Q: The target is UPF0125 protein F4X98_04180 from Gammaproteobacteria, or possibly one domain of it: MKIELVHTDADGTRTACVDVPVGTTVADAVAVSRFAGKGAAAFAVYGRPVRHDRILEEGDRVELLSELLVDPKDARRMRAVHQGSGKETPMKRGAK

The starting design is a 69-residue minibinder: SEEEFYKVMDEGYDAIEERDEEGIRYIMENELGVDVEEYEEEIKSEEDLIYLFKIFLMIYQFNYLKINQ

A model of the two together, with the target as the first chain:
Amino acid sequence: MKIELVHTDADGTRTACVDVPVGTTVADAVAVSRFAGKGAAAFAVYGRPVRHDRILEEGDRVELLSELLVDPKDARRMRAVHQGSGKETPMKRGAK
Amino acid sequence: SEEEFYKVMDEGYDAIEERDEEGIRYIMENELGVDVEEYEEEIKSEEDLIYLFKIFLMIYQFNYLKINQ
């Protein structure tokens, strides 16, 4: 059966297609793909969480989820950098 | 929308840090579009709710990055 895998992180989106036996799990499909060893934080199928032992069905698209890139300190730091890139005017000091 | 993405992530992190279960459920339903009722039987503790919430934040991040590559 044919399974599609999609991995997205800060560097971009990558896809793969694997042909695996019926009864293959999410973890098994990942292990035979080029994403083996990527260390996904979690998995989803069509935007719904699944465990690594979920048995896949023909035509399933497995989403390999990355660790959360934004924490409170990094989020504030990244907003300052992105706001300086021209989409919005620079924040005034003490603006609220 | 980049501004909306960072706002949602920041609110999500604050809710997790404060262990604000009502706030987490609100964000899941109103920001992430999750029907929390579908998952209530899987949520047996505060830790289960936080774990599930983190996965939905990862899905939200996945979709944002895919669109805004």

Where does it sit?

A: Its fourth helix lies across the target's strands and neighboring loops, while its first meets the stretch around target Val70. All structures and outcomes here are computed rather than measured.

Q: The first variant changes binder Glu4 to Arg and Asp10 to Phe, in helix 1. Glu4 has no stable partner, and Asp10 grazes target Pro72, Ala75 and Arg79. Does this raise, lower or preserve binding?

A: It raises predicted binding, so this becomes the current lead. Phe10 rests against target Ala75, Met78 and Arg79, while Arg4 finds no partner. The ring probably helps by covering nonpolar surface, though neither replacement is tested alone.

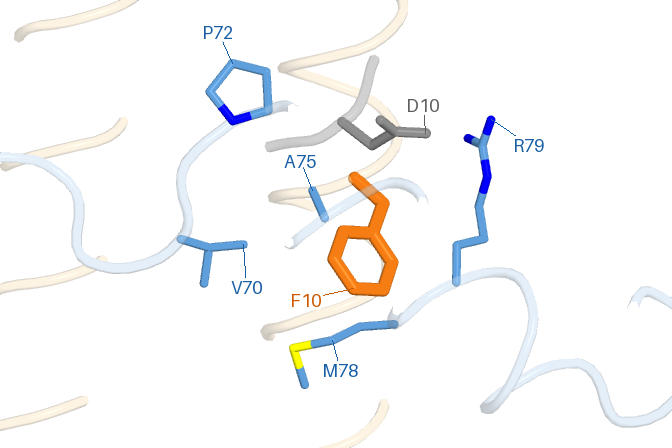
Binder Asp10 to Phe near target Ala75, Met78 and Arg79, with the old side chain gray, the new orange and target residues blue. In every panel, a dashed line is a polar contact in that particular model; the description keeps to bonds found in a majority of the models.

Q: In helix 4, Ile55 touches target Ala42 and Pro49, and binder Leu65 touches target Thr8, Asp9 and Leu69. Would Ile55 to Tyr with Leu65 to Trp hurt binding?

A: Yes, it's predicted to hurt badly. No reliable placement of the binder emerges, so the new contacts are unknown. One or both rings may be too bulky.

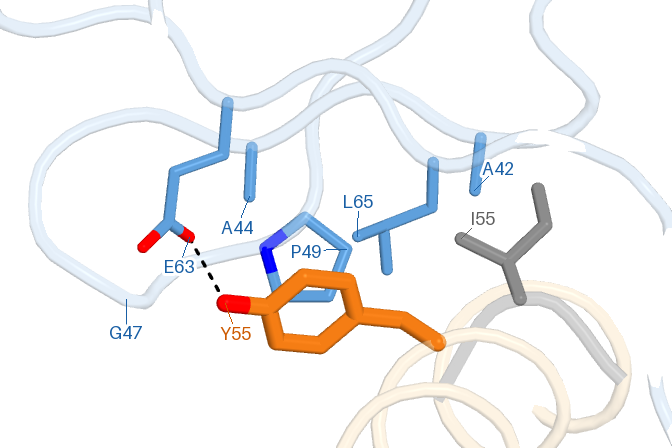
Binder Ile55 to Tyr near target Ala42 and Pro49.

Q: Binder Tyr13 touches target Leu68, Val70 and Ala75 and hydrogen-bonds to Val70's backbone. Glu38, in helix 3, pairs with target Arg48. Does Tyr13 to His with Glu38 to Leu reduce affinity?

A: No, predicted affinity stays about level, and the current lead stands. His13 only brushes target Val70 and Asp71, and the salt bridges to target Arg48 and Arg79 disappear, suggesting that these polar links are dispensable.

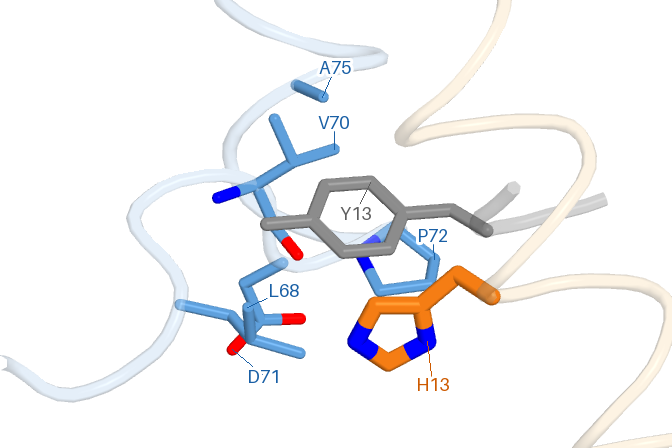
Binder Tyr13 to His near target Leu68, Val70 and Asp71.

Q: Binder Asp14 pairs with target Arg79, and Phe62, in helix 4, lies against target Val6, Thr8, Glu63 and Leu65. Would Asp14 to Pro with Phe62 to Ile be an upgrade?

A: No, a large predicted downgrade. Ile62 reaches only target Thr8, and Pro14 loses the salt bridge. Lost packing is a likely cause, and proline may also strain helix 1.

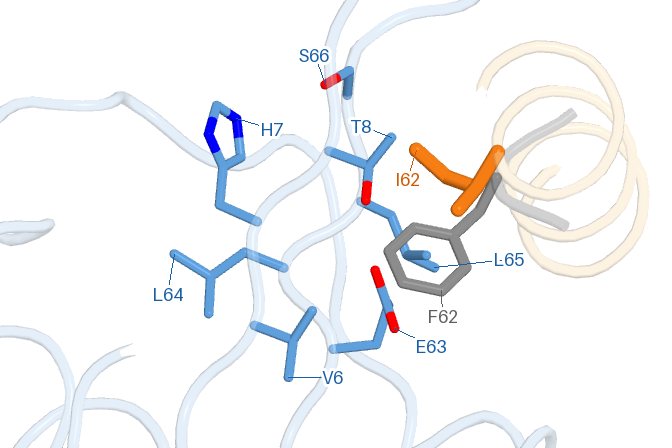
Binder Phe62 to Ile near target Val6, Thr8, Glu63 and Leu65.

Q: Binder Glu3 grazes target His82, Tyr13 holds target Val70's backbone, and Glu17 has no stable partner. Should I expect Glu3 to Lys, Tyr13 to Leu and Glu17 to Asp to change binding?

A: Yes, for the better in the prediction, and all three enter the current lead. Lys3 is free, Leu13 meets target Val70 and Pro72, and Asp17 forms a salt bridge with target Arg76. Either the nonpolar fit or the charge pair could explain the gain.

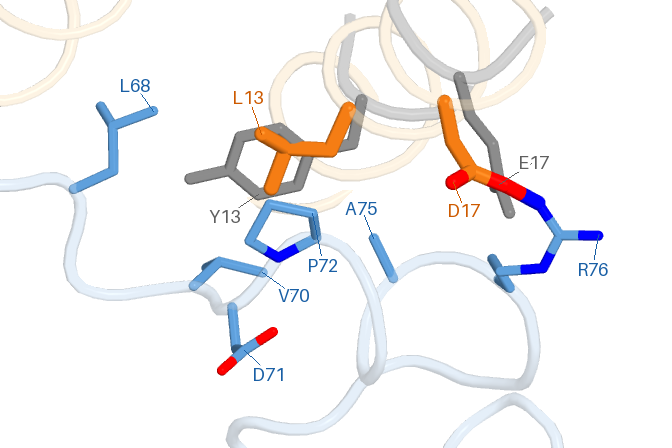
Binder Tyr13 to Leu and Glu17 to Asp near target Val70, Pro72 and Arg76.

Q: Tyr39, in helix 3, skims target Arg48 and Pro49, and Leu57, in helix 4, touches target Leu68. What does Tyr39 to Met with Leu57 to Ile do to binding?

A: It lowers predicted binding. Met39 makes no lasting contact, while Ile57 still touches target Leu68. Such small contact changes don't explain the drop.

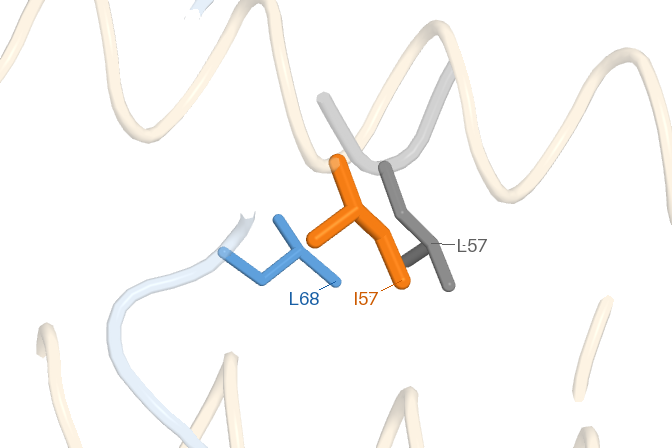
Binder Leu57 to Ile beside target Leu68.

Q: Binder Phe10 now covers target Val70, Ala75, Met78 and Arg79, Asp14 is unpaired, and Phe62 sits on the target's strands. Would Phe10 to Leu, Asp14 to Glu and Phe62 to Leu hurt?

A: Yes, they're predicted to hurt. Leu10 keeps only target Val70, Glu14 stays unpaired, and Leu62 loses target Val6. Leucine may be too small, particularly at position 62.

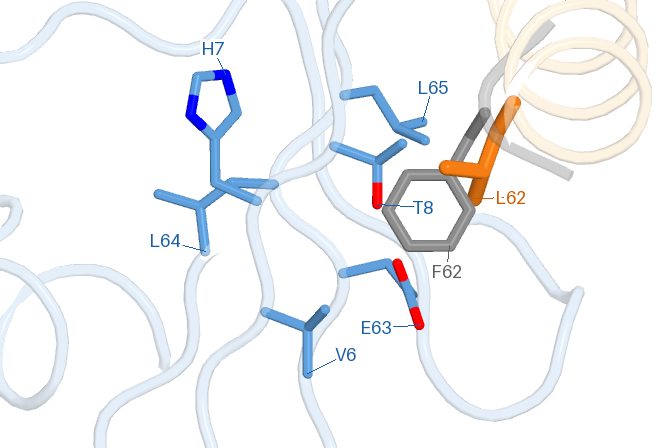
Binder Phe62 to Leu near target Val6, Thr8, Glu63 and Leu65.

Q: Does Tyr39 to Glu alone reduce affinity, given that the tyrosine only skims target Arg48 and Pro49?

A: Yes, it reduces computed affinity. Glu39 forms no steady contact, even with target Arg48. The contacts explain little, though the ring might support the binder's own fold, which would also fit the methionine variant.

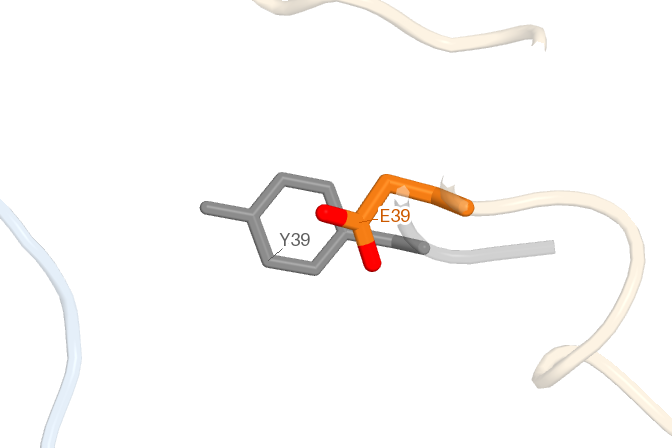
Binder Tyr39 to Glu, with the old binder overlaid on the new pose.

Q: Suppose someone changes Phe10 to Met, Leu57 to Ile and Met58 to Tyr. Phe10 covers the patch around target Ala75, Leu57 touches target Leu68, and Met58 touches target Ala41, Leu65 and Leu68. Is that an upgrade?

A: No, a steep predicted downgrade. Met10 loses target Val70, Ile57 loosens from target Leu68, and Tyr58 adds target Ala42. The tyrosine may crowd a snug site, but its effect isn't isolated.

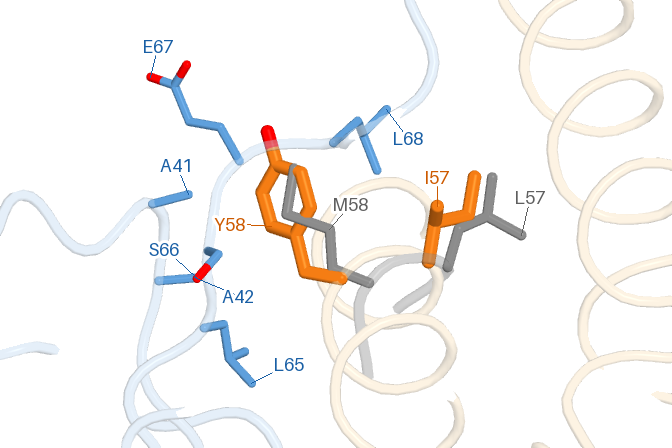
Binder Met58 to Tyr and Leu57 to Ile near target Ala41, Ala42, Leu65 and Leu68.

Q: The binder's terminal Gln69 hydrogen-bonds to target Asp9 and Thr13 and touches target Gly12. Binder Glu18 is free, and Phe10 covers its usual patch. Would Phe10 to Gly, Glu18 to Gln and Gln69 to Lys leave binding intact?

A: No, modelled binding worsens. Gly10 scarcely reaches target Ala75, Gln18 stays free, and Lys69 retains only target Gly12. Lost packing, lost hydrogen bonds and glycine's flexibility could all contribute.

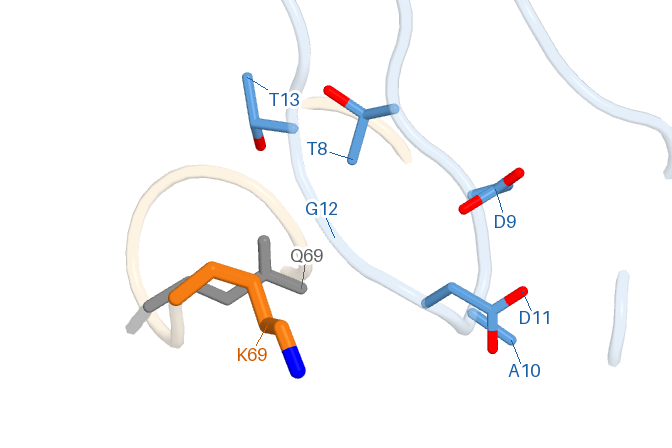
Binder Gln69 to Lys near target Asp9, Gly12 and Thr13.

Q: With Phe10 on that same patch and binder Leu65 against target Thr8, Asp9 and Leu69, does Phe10 to Ile with Leu65 to Ser raise, lower or preserve binding?

A: It lowers predicted binding. Ile10 keeps target Ala75 and Met78, while Ser65 just brushes target Thr8. Both probably bury less nonpolar surface.

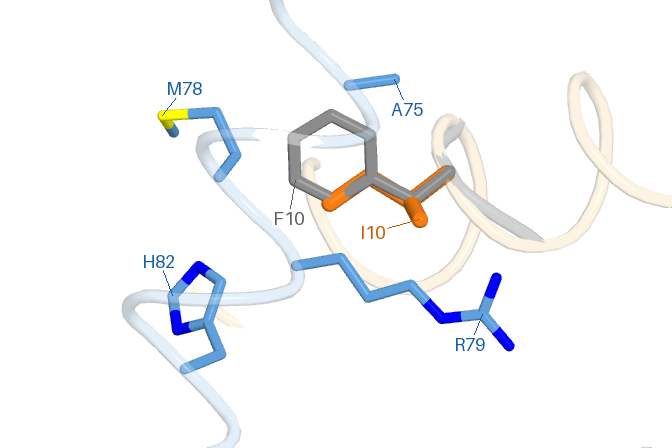
Binder Phe10 to Ile near target Ala75, Met78 and Arg79, with the old binder overlaid on the new pose.

Q: Gly23, in helix 2, has no lasting target contact. Would Gly23 to Ala hurt?

A: No, the prediction shows no real effect, and it isn't kept. Ala23 also makes no contact, which probably explains why.

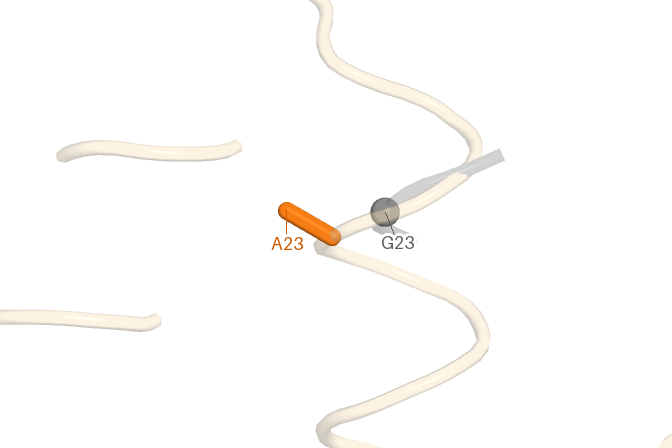
Binder Gly23 to Ala, with no target residue close enough to draw.

Q: Does Phe10 to Leu with Tyr51 to Ser reduce affinity? Phe10 reaches from target Val70 to Arg79, while Tyr51, in helix 4, has no stable partner.

A: No, expected affinity is about the same, and the current lead stays. Leu10 touches only target Ala75, and Ser51 is free. Leucine seems tolerable here, pointing toward the other replacements in the earlier Leu10 variant.

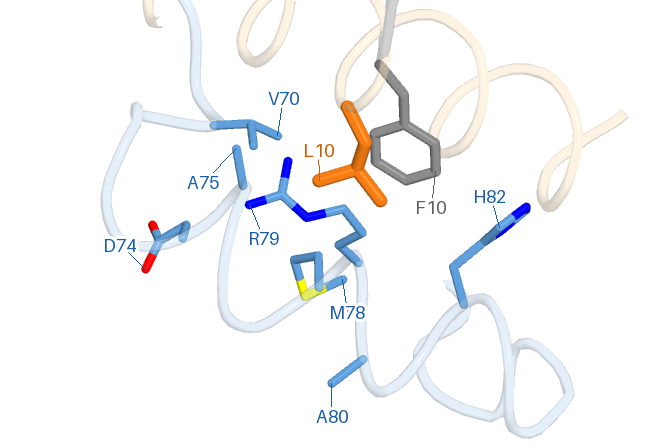
Binder Phe10 to Leu near target Val70, Ala75, Met78 and Arg79.

Q: Lys66, in helix 4, sits close to target Arg61. Would Lys66 to Leu be an upgrade?

A: Yes, a predicted upgrade, and it joins the current lead. Leu66 settles against target Thr8 and Thr13, probably trading repulsion between positive charges for useful packing.

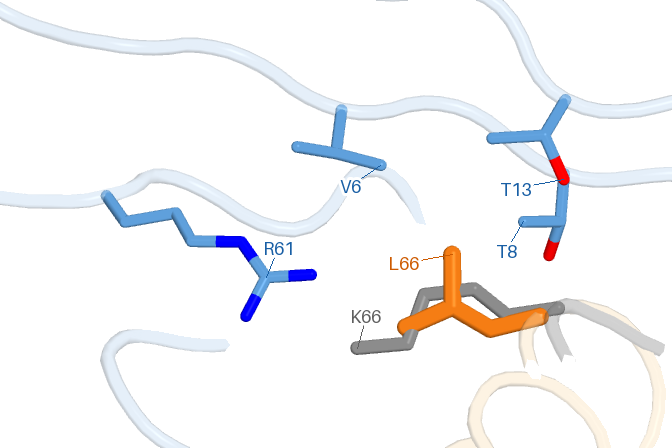
Binder Lys66 to Leu near target Thr8, Thr13 and Arg61.

Q: Lys54, in the same helix, grazes target Leu68. Should I expect Lys54 to Arg to leave binding intact, or change it?

A: It's predicted to leave it intact and isn't carried forward. Arg54 gains a salt bridge with target Glu67, perhaps too exposed to water to add much.

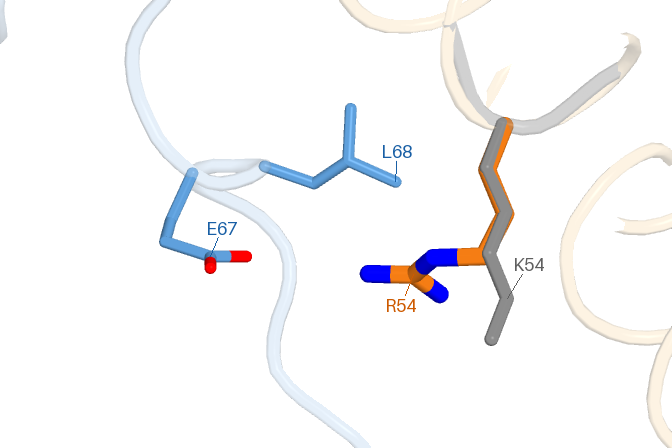
Binder Lys54 to Arg near target Glu67 and Leu68, with the old binder overlaid on the new pose.

Q: Binder Phe62 still lies against target Val6, Thr8, Glu63 and Leu65. Does Phe62 to Ile alone raise, lower or preserve binding?

A: It lowers predicted binding sharply. Ile62 loses target Val6 and Glu63, and contacts elsewhere with target Gly47, Leu69 and Asp71 vanish. The short, branched side chain apparently can't fill the ring's place, which could also account for the earlier Ile62 variant.

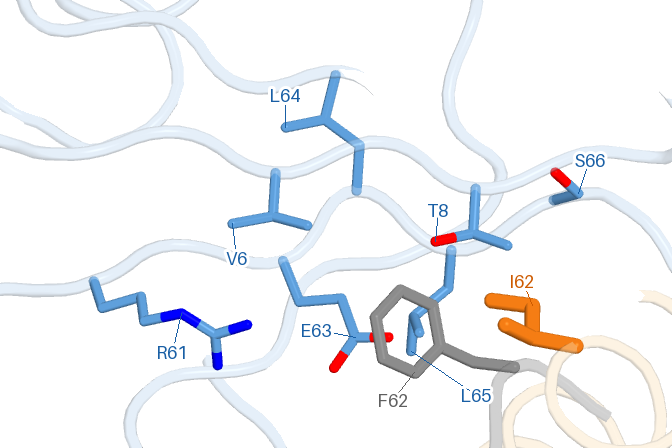
Binder Phe62 to Ile near target Val6, Thr8, Glu63 and Leu65.

Q: Lys7, in helix 1, has no stable target partner. Does Lys7 to Glu reduce affinity?

A: No, computed affinity is essentially unchanged, and the current lead stands. Glu7 is also unpaired, so the charge here probably matters little.

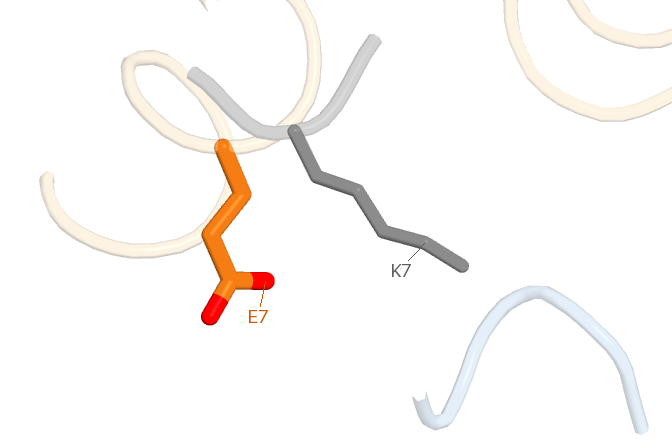
Binder Lys7 to Glu, with no target residue close enough to draw.

Q: Which design comes out best overall?

A: The one combining Glu3 to Lys, Glu4 to Arg, Asp10 to Phe, Tyr13 to Leu, Glu17 to Asp and Lys66 to Leu. Its predicted binding is far better than the starting design's, with a confidently modelled interface.

Its sequence is: SEKRFYKVMFEGLDAIDERDEEGIRYIMENELGVDVEEYEEEIKSEEDLIYLFKIFLMIYQFNYLLINQ

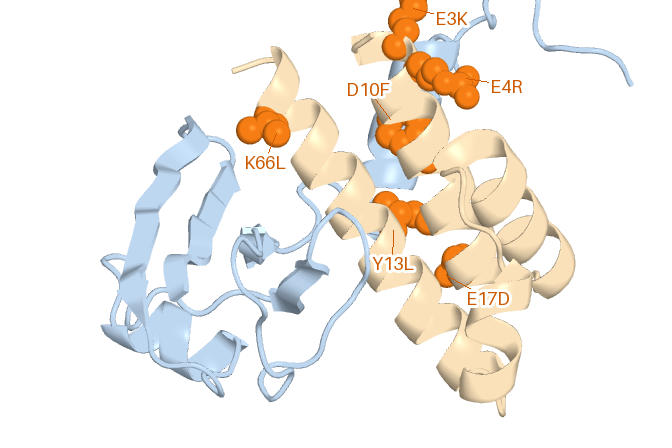
The final complex, with the target pale blue, the binder pale orange and side chains that differ from the start as orange spheres.

Q: What does this target want from a binder?

A: The predictions favor a largely nonpolar face on helix 4. The clearest preferences are phenylalanine at position 62, on the target's strands, and leucine over lysine at 66, near target Arg61. Binder Ile55, Met58, Ile59 and Leu65 pack around them, while Gln61 and Gln69 hydrogen-bond to the target's backbone. In helix 1, they favor a sizable nonpolar residue at 10, with Leu13 on target Val70 and Asp17 facing target Arg76, though that evidence comes from combined replacements.

They argue against shrinking binder Phe62 or replacing Tyr39 and, less certainly, against bulky rings at 55, 58 or 65 and very small residues at 10 or 65. An extra salt bridge alone need not improve predicted binding.